# An antibody Fv against profilin

The starting design is an antibody Fv, made of a heavy chain (HC) and a light chain (LC) variable domain, set against the small actin-binding protein profilin.

Profilin: MSWQGYVDEQLVGTGNITAAVIIGAADGSTWATSKNWTLKGGEGAGIVALYKNPADSFAKGITAGGVKYMAIKADDRSIYGKKGATGIVVVKTTQCIIIGYYDETKQPGNAAVVCEKLGDYLIENGY

Starting design: VH: EVQLVESGGGLVQPKGSLKLSCAASGFTYSNSPMNWVRQAPGKGLEWVARINTKSNSYVTYYADSVKDRFTISRDDSQSMLYLQMNNLKTEDTAMYYCVRQPFDYWGQGTSVTVSS VL: DIQMTQSPASLSASVGETVTITCRASGNVKNNLAWFQQKQGKSPQLLVYNPSFLADGVPSRFSGSGSGTQYSLKINSLQPEDFGSYYCQHPNRSSSTFGGGTKLEIK

Co-folded model of the target and the binder:
């Protein structure tokens, strides 16, 4: 399975995620991204840096796609951010970080389940 | 295009040794955990061993049937996977496949026959 | 330590029929289940994983389903190229277990 296949099939293709990107956990470089949404320069590295001390997310927020989200959950694996009815789900594996954006038409809980399920799958397979 | 090409199979006597190789290409080899899977003639698939990546400390796992006799290893600089098989038994006779985690790409296999 | 029991062991069917193959795990595999196809004399190929996602290039007539300990592979409208052996698999971090296989033969 390609990295683009994970984004397109297991994230966006479920109907629970509006847009998604997978970045490398070491440097924040983009491995795959959905059409018409991408991280702006420096945002990938910024997300990687949050995992040095995830609790900093509550003070700093999470910036993705030019939008700053208020952290509602942050631990070594998962960081969830919200802005009104929209939000992001950020899930770290050994090799990569999954970032799922959901708009107001989606259920935040379903978006989280989808991203966490892919995270579990990648971790289980050593990624 | 992902390719996995096994070699080193052959005919060997019981209690003998054999080393299998697998050459990998078409992907970032060092990021992928790797497996050996075997299939005895006319039988089903049996997972044999796994070796993880450097980021997971190259941890290895073995099926109980081969533990202490087989050693999986890898060379990331050459994109190679190996299986050292010692103290071979007739029940080790099989086609041996090199397989990338999560089992999405398989080699063509190399045949091992353990017989007197 | 999870055992996979696959049924039926063999199955005869005609082109155009729909068939279902089942796989029962000895414990909850939490949707970590894959299906493989092996044609005579060829290496296995991944069809379905986790347990309902199709691998790249797999036709939509294949579908996977299930949860907990019980999983199924369904093949709608069989084609001549679908005959061969099918295996379920539970991959986890430290091991992998395959079912015993199902041989699908042309009637």
């Amino acid at each position: 399975m390609s990295w683009q296949g994970y984004v397109d099939e297991q994230l966006v293709g479920t109907g629970n995620i509006t847009a998604a990107v997978i970045i490398g956990a070491a440097d924040g470089s983009t491995w795959a991204t959905s059409k018409n949404w991408t991280l702006k320069g420096g945002e990938g590295a910024g997300i990687v840096a949050l995992y040095k001390n995830p609790a900093d997310s509550f003070a700093k927020g999470i910036t993705a796609g030019g939008v700053k989200y208020m952290a509602i959950k942050a631990d070594d694996r998962s960081i969830y951010g919200k802005k009104g009815a929209t939000g992001i789900v950020v899930v770290k594996t050994t090799q990569c970080i999954i970032i799922g954006y959901y708009d107001e038409t989606k259920q935040p809980g379903n978006a989280a389940v989808v991203c966490e399920k892919l995270g579990d799958y990648l971790i289980e397979n050593g990624y | 295009e992902v390719q996995l090409v096994e070699s080193g199979g052959g005919l060997v006597q019981p209690k003998g040794s054999l080393k299998l190789s697998c050459a990998a290409s078409g992907f970032t080899y060092s990021n992928s955990p790797m497996n050996w899977v075997r299939q005895a003639p006319g039988k089903g698939l049996e997972w044999v061993a796994r070796i993880n990546t450097k980021s997971n400390s190259y941890v290895t796992y073995y099926a109980d049937s081969v533990k202490d006799r087989f050693t999986i290893s890898r060379d990331d600089s050459q994109s190679m996977l190996y299986l050292q098989m010692n103290n071979l038994k007739t029940e080790d006779t099989a086609m041996y496949y090199c397989v990338r985690q999560p089992f999405d790409y398989w080699g063509q296999g190399t045949s091992v026959t353990v017989s007197s | 330590d999870i055992q996979m029991t696959q049924s039926p062991a063999s199955l005869s069917a005609s082109v155009g029929e729909t068939v279902t193959i089942t796989c029962r795990a000895s414990g909850n595999v939490k949707n970590n289940l894959a299906w493989f196809q092996q044609k005579q004399g060829k290496s296995p190929q991944l069809l379905v994983y986790n347990p309902s996602f199709l691998a790249d290039g797999v036709p939509s007539r294949f579908s996977g389903s299930g949860s907990g300990t019980q999983y199924s592979l369904k093949i709608n409208s069989l084609q001549p190229e679908d005959f061969g052996s099918y295996y379920c698999q539970h991959p986890n971090r430290s091991s992998s277990t395959f079912g015993g296989g199902t041989k699908l033969e042309i009637k």

Nothing here has been measured: every structure and every effect on binding is a computed prediction. Numbering runs sequentially along each chain, not by an antibody scheme. Binder residues carry HC or LC, and unlabelled residues belong to profilin.

The Fv sits where profilin's two ends come together. At the C-terminus, HC Pro33 rests on Gly126 and Tyr127, while HC Ser32, HC Asn56 and HC Gln101 hydrogen-bond along the stretch from Asn125 to Tyr127. HC Pro102 lies against Tyr121 and Asn125 in the last helix, where LC Asn50 also meets Tyr121 and the LC Arg93 backbone bonds to Glu124. At the N-terminal end, HC Asp104 bonds to the Met1 backbone, and LC Tyr49 and LC Phe53 cover Gln10. The HC Asn31 backbone reaches Gln95 in a nearby loop.

Mutant 1. When HC N31H and HC P33I, both in CDR-H1, are introduced into the starting design, binding is predicted to be improved. HC His31 gives up the backbone bond to Gln95 and lies against Trp31. HC Ile33 still covers Gly126 and Tyr127 and adds a backbone hydrogen bond to Tyr127, plausibly because it has the amide hydrogen that proline lacks. Neighbouring bonds rearrange: HC Asn52 and HC Ser55 take up Gln95, while HC Ser32, HC Asn56 and LC Arg93 lose their partners. Both replacements are carried forward, their separate shares unknown.

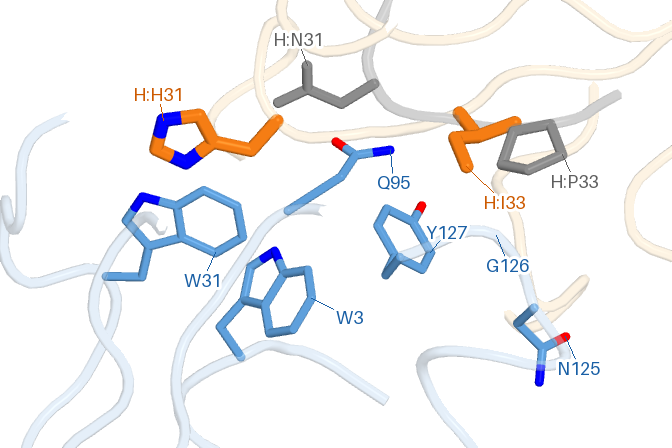
HC P33I and HC N31H beside Trp31, Gln95, Gly126 and Tyr127, with old side chains gray, new ones orange and profilin residues blue. Only one of the repeated predictions is pictured each time, with dashes for its possible hydrogen bonds; the description keeps to bonds found in a majority of the models.

Mutant 2. Computationally, the Fv carrying HC D104I in CDR-H3 and LC N50E in CDR-L2 binds less well than the best design so far. HC Ile104 touches Met1 but no longer bonds to its backbone, a role that passes to HC Arg100. LC Glu50 stays on Tyr121, yet LC Asn32 and LC Pro91 come away from Tyr121 and Asn125, respectively. A looser hold on the last helix may be the cost, and the pair is dropped.

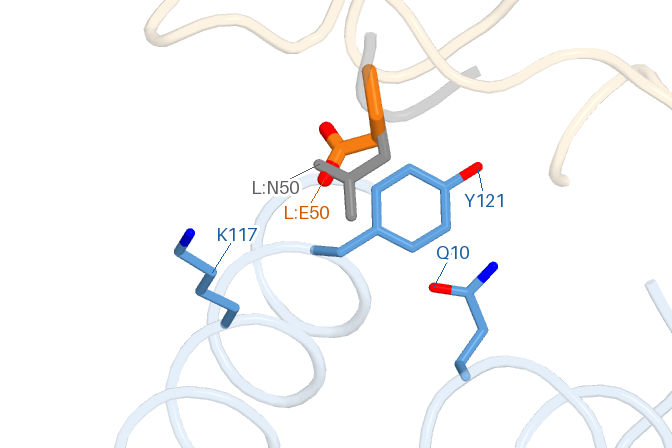
LC N50E beside Gln10, Lys117 and Tyr121.

Mutant 3. Against the best design so far, HC S32V and HC P102Y are predicted to leave the Fv a far poorer binder. HC Ser32 only grazes Tyr127, whereas HC Pro102, in CDR-H3, sits directly on Tyr121 and Asn125. The mutant cannot be placed reliably on profilin, so a poor fit of the larger, hydroxyl-bearing ring is only conjecture. Neither replacement is kept.

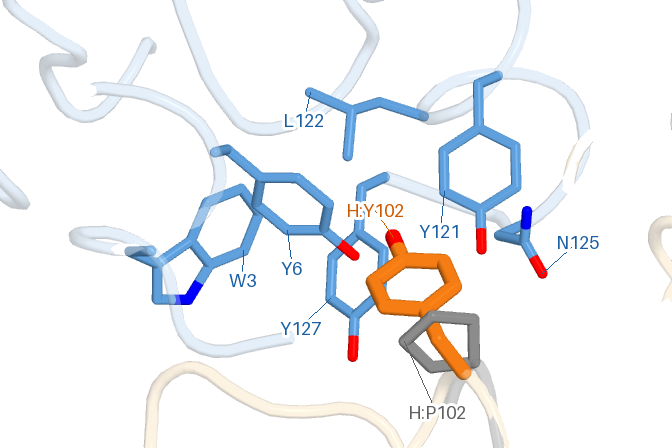
HC P102Y, overlaid on the earlier design's pose, among Trp3, Tyr6, Tyr121, Asn125 and Tyr127.

Mutant 4. With HC N52D and HC N56F in CDR-H2 and LC Y49E in the framework, the modelled interaction is greatly weakened. Beforehand, HC Asn52 bonds to Gln95, HC Asn56 is peripheral, and LC Tyr49 lies on Met1 and Tyr121 while bonding to Gln10. No dependable structure emerges afterwards. Carboxylates are costly to bury, which could account for the loss, and all three replacements are discarded.

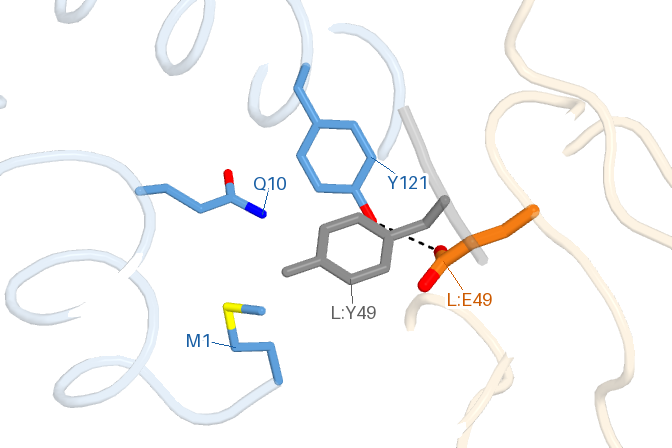
LC Y49E beside Met1, Gln10 and Tyr121.

Mutant 5. When HC T53L, HC P102F and LC P91N enter the best design so far, predicted binding improves. In CDR-H2, HC Leu53 trades a hydrogen bond to Gln95 for packing against Trp31, Gln95 and Tyr127. HC Phe102 keeps the proline's contacts and extends to Trp3, Tyr6, Leu122 and Tyr127, a largely aromatic pocket between the terminal helices. In CDR-L3, LC Asn91 mostly lets go of Asn125. The added nonpolar burial probably outweighs that loss, and all three are carried forward.

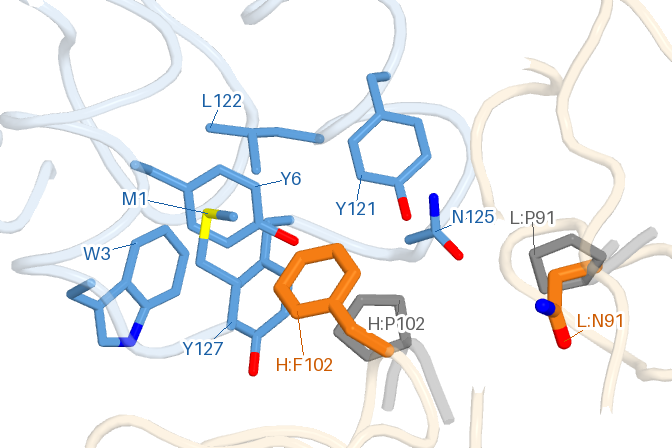
HC P102F and LC P91N with Trp3, Tyr6, Tyr121, Leu122, Asn125 and Tyr127.

Mutant 6. Carrying HC H31N, HC I33N and HC N52T, the Fv is expected to be a weaker binder than the best design so far. HC Asn31 lacks the histidine's hydrogen bonds to Trp31 and Tyr127, and HC Thr52 forfeits those to Gln95 and Gly126. HC Asn33 picks up the latter partners, but packing thins around Asn125, Gly126 and Tyr127. New polar bonds apparently do not repay these losses, and the set is dropped.

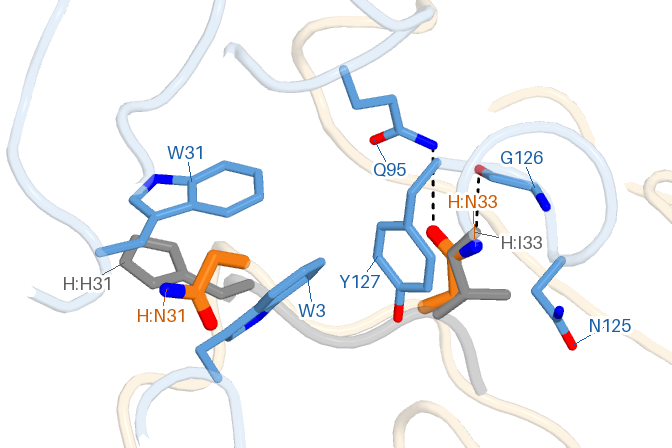
HC I33N and HC H31N beside Trp31, Gln95, Gly126 and Tyr127.

Mutant 7. When HC S32H and LC Y49F are introduced, predicted binding is left essentially unchanged. HC His32 gains contact with Trp3, while LC Phe49 stays on Met1 but has no hydroxyl to offer Gln10. Either that hydrogen bond is worth little or the gain offsets it. The best design so far stands.

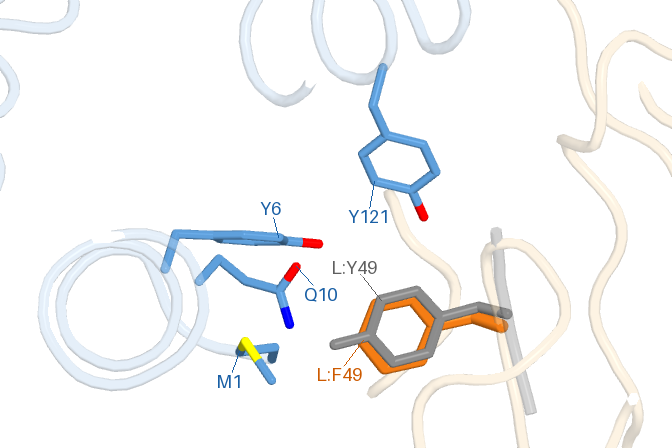
LC Y49F beside Met1, Tyr6, Gln10 and Tyr121.

Mutant 8. Computationally, the Fv with LC F53L in CDR-L2 and LC N92S in CDR-L3 binds comparably to the best design so far. The leucine loses most of the ring's contact with Gln10, and the serine, like the asparagine before it, only brushes Glu124. Both positions seem to contribute little, and neither replacement is adopted.

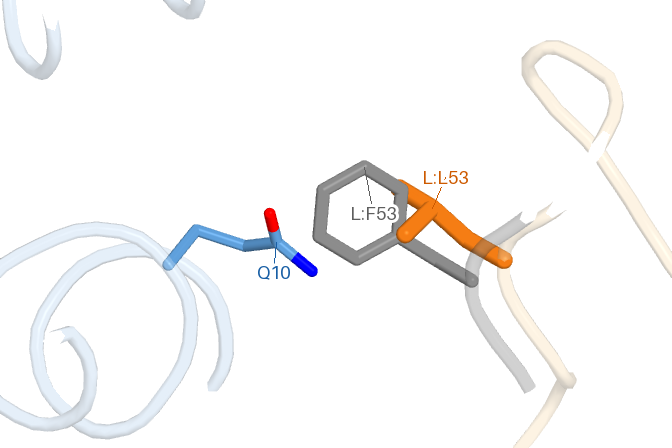
LC F53L beside Gln10.

Mutant 9. Against the best design so far, HC L53R and HC F102L are predicted to give a much poorer binder. HC Arg53 stays on Trp31 and bonds to Gln95 but leaves Tyr127, and its neighbours HC Asn52 and HC Ser55 lose bonds to Gly126 and Gln95, respectively. HC Leu102 holds Tyr121, Asn125 and Tyr127 without reaching the rest of the pocket. A disturbed CDR-H2, the emptier pocket or both could be responsible. The pair is set aside.

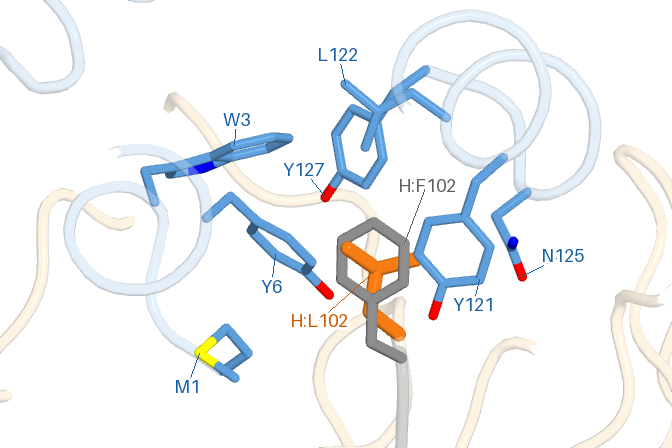
HC F102L among Trp3, Tyr6, Tyr121, Leu122, Asn125 and Tyr127.

Mutant 10. In the mutant with HC F102Y and LC K30R, the computed interaction is greatly weakened. The replacements add a hydroxyl to the ring in the pocket and alter a CDR-L1 lysine that forms a salt bridge with Glu124. The resulting complex is too uncertain to show new contacts. Since arginine keeps the charge and mutant 3 shares the tyrosine, suspicion falls on a buried hydroxyl, though neither mutant isolates it. Both replacements are discarded.

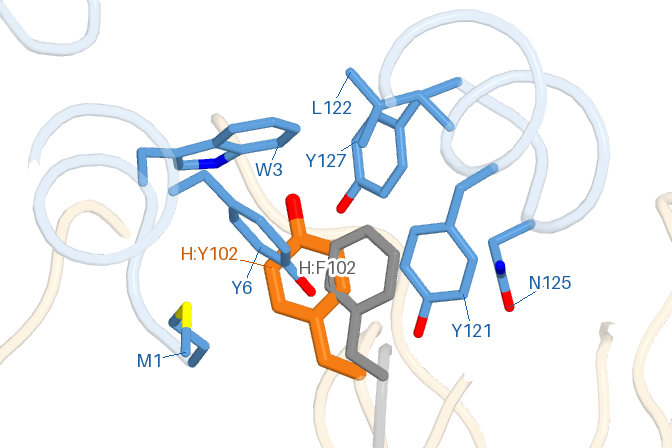
HC F102Y, overlaid on the earlier design's pose, among Trp3, Tyr6, Tyr121, Leu122 and Tyr127.

Mutant 11. When LC Y49T, LC F53L and LC N91R are introduced, predicted binding holds steady. The short LC Thr49 gives up Met1 and Gln10, while LC Leu53 remains against Gln10. LC Arg91 turns a marginal position into a hydrogen-bonding partner for Tyr121 and Asn125, as HC Gln101 releases Asn125. Gains and losses appear to cancel, and the best design so far is retained.

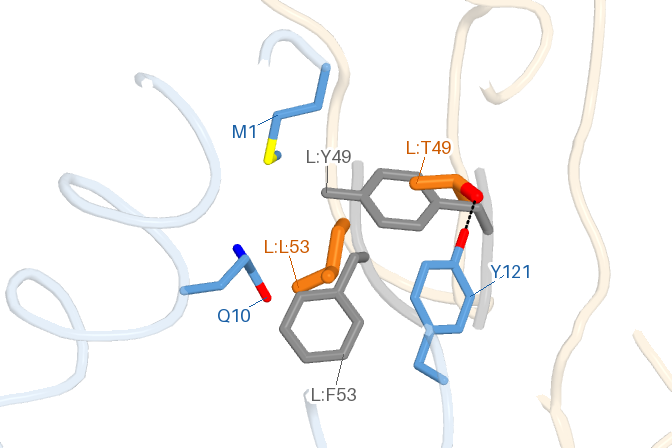
LC Y49T and LC F53L beside Met1, Gln10 and Tyr121.

Mutant 12. Carrying HC S55N in CDR-H2 and HC Q101G in CDR-H3, the Fv is expected to bind more strongly than the best design so far. HC Asn55 exchanges the serine's bond to Gln95 for one to the Thr94 backbone and touches Ala26. HC Gly101 surrenders nearly all the glutamine's contact with Asn125 and Tyr127, but LC Asn91 now bonds to Asn125. Glycine may let the loop settle more easily, although the contacts alone do not explain the gain. Both are carried forward.

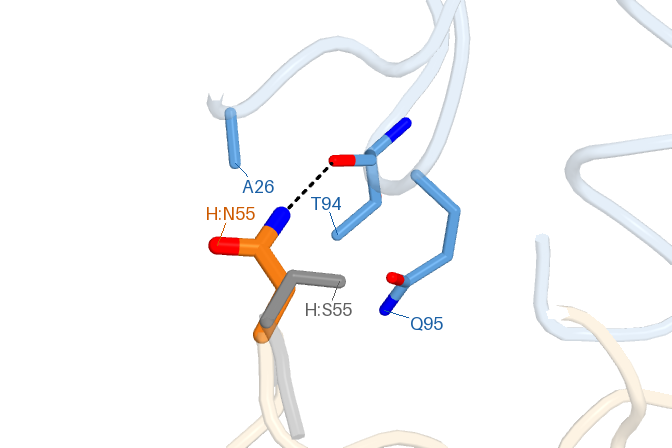
HC S55N beside Ala26, Thr94 and Gln95.

Mutant 13. When HC F102L and LC N91L are introduced into the best design so far, modelled binding is improved. HC Leu102 again covers just Tyr121, Asn125 and Tyr127, and LC Leu91 rests against Asn125 instead of bonding to it. HC Arg50 gains a bond to the Asn125 backbone, and LC Tyr49 returns to Tyr121, suggesting a closer seat on the last helix. Both are kept. In hindsight, HC Arg53 looks the likelier cause of the loss in mutant 9, although the surrounding residues differ.

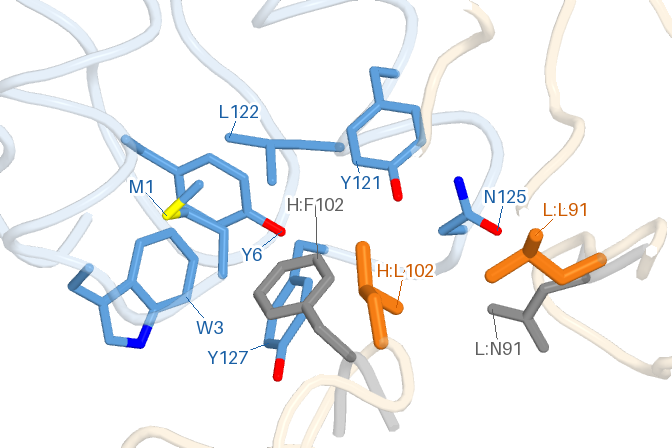
HC F102L and LC N91L with Trp3, Tyr6, Tyr121, Asn125 and Tyr127.

Mutant 14. Computationally, the Fv carrying HC N55A and HC L102F compares unfavorably with the best design so far. HC Ala55 loses the bond to the Thr94 backbone, though HC Asn52 regains Gln95. HC Phe102 reaches Trp3, Tyr6 and Leu122 once more but leaves Asn125. Wider contact in the pocket does not secure a gain here, and either replacement may be at fault. Neither is kept.

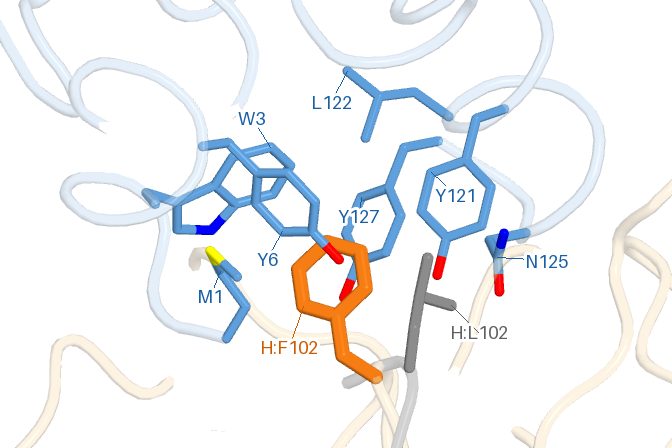
HC L102F among Trp3, Tyr6, Tyr121, Leu122, Asn125 and Tyr127.

Mutant 15. Against the best design so far, HC L53R, HC L102W and LC D56K are predicted to leave a far poorer binder. LC Asp56, in CDR-L2, lies near Glu9, so reversing its charge should in principle relieve a repulsion. However, arginine displaces the leucine resting on Gln95, and tryptophan may be too bulky for the site by Tyr121 and Tyr127. With no trustworthy pose, these remain guesses. The set is dropped.

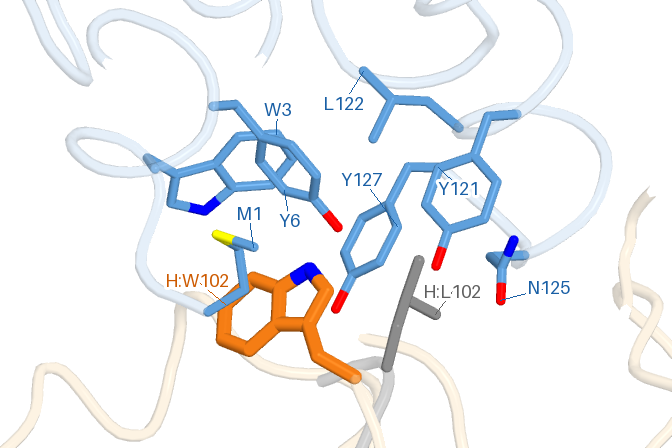
HC L102W among Trp3, Tyr6, Tyr121, Asn125 and Tyr127.

Mutant 16. In the mutant with HC I33V, HC R100E and LC N92Y, the predicted interaction is greatly weakened. HC Val33 keeps Tyr127 but loses Gly126, and LC Tyr92 slips away from Glu124. HC Arg100 only skims Ser2, and the glutamate makes no lasting contact. These small losses, alongside gains at Gln95, Tyr6 and Gln10, hardly explain so large a fall. The charge reversal may unsettle the base of CDR-H3. None of the three is kept.

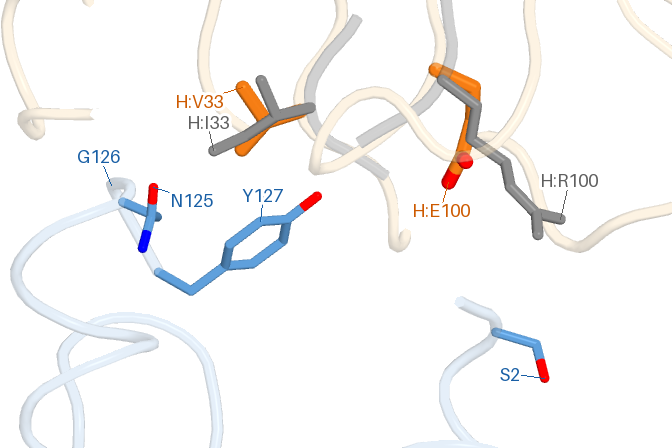
HC I33V and HC R100E with Ser2, Asn125, Gly126 and Tyr127.

The best design overall is mutant 13, which is predicted to bind far better than the starting design. It differs from the start by HC N31H, P33I, T53L, S55N, Q101G and P102L, and by LC P91L, and its interface is modelled with confidence.

Final design: VH: EVQLVESGGGLVQPKGSLKLSCAASGFTYSHSIMNWVRQAPGKGLEWVARINLKNNSYVTYYADSVKDRFTISRDDSQSMLYLQMNNLKTEDTAMYYCVRGLFDYWGQGTSVTVSS VL: DIQMTQSPASLSASVGETVTITCRASGNVKNNLAWFQQKQGKSPQLLVYNPSFLADGVPSRFSGSGSGTQYSLKINSLQPEDFGSYYCQHLNRSSSTFGGGTKLEIK

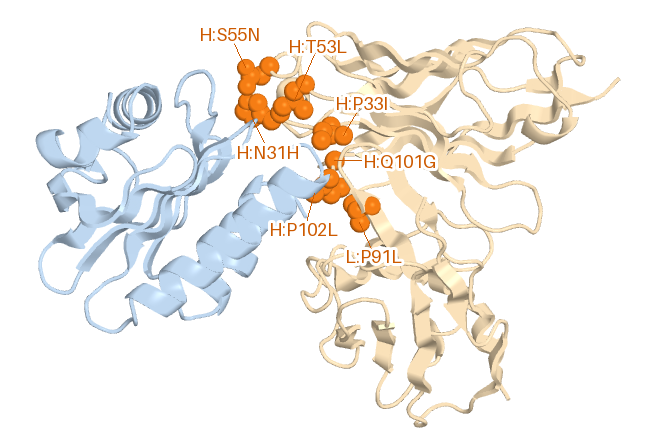
The whole final complex, with profilin pale blue, the Fv pale orange and side chains that differ from the start as orange spheres.

The predictions favor a binder that covers profilin's C-terminal segment with medium-sized nonpolar side chains: isoleucine at HC 33 on Gly126 and Tyr127, leucine at HC 102 on Tyr121, Asn125 and Tyr127, and leucine at LC 91 on Asn125. Phenylalanine is also accommodated at HC 102, and glycine suffices at HC 101. Around this core they favor histidine at HC 31 against Trp31, leucine at HC 53 against Gln95, and asparagines at HC 52 and HC 55 bonding to the backbones of Gly126 and Thr94. The edge near Gln10 is more tolerant, accepting the uncharged replacements tried at LC 49 and LC 53.

The predictions disfavor designs with tyrosine or tryptophan at HC 102, arginine at HC 53, or new acidic groups at HC 52, HC 100, LC 49 or LC 50. Because every replacement comes with others, these preferences are inferences, and the best-supported warnings are those that recur: tyrosine at HC 102 and arginine at HC 53.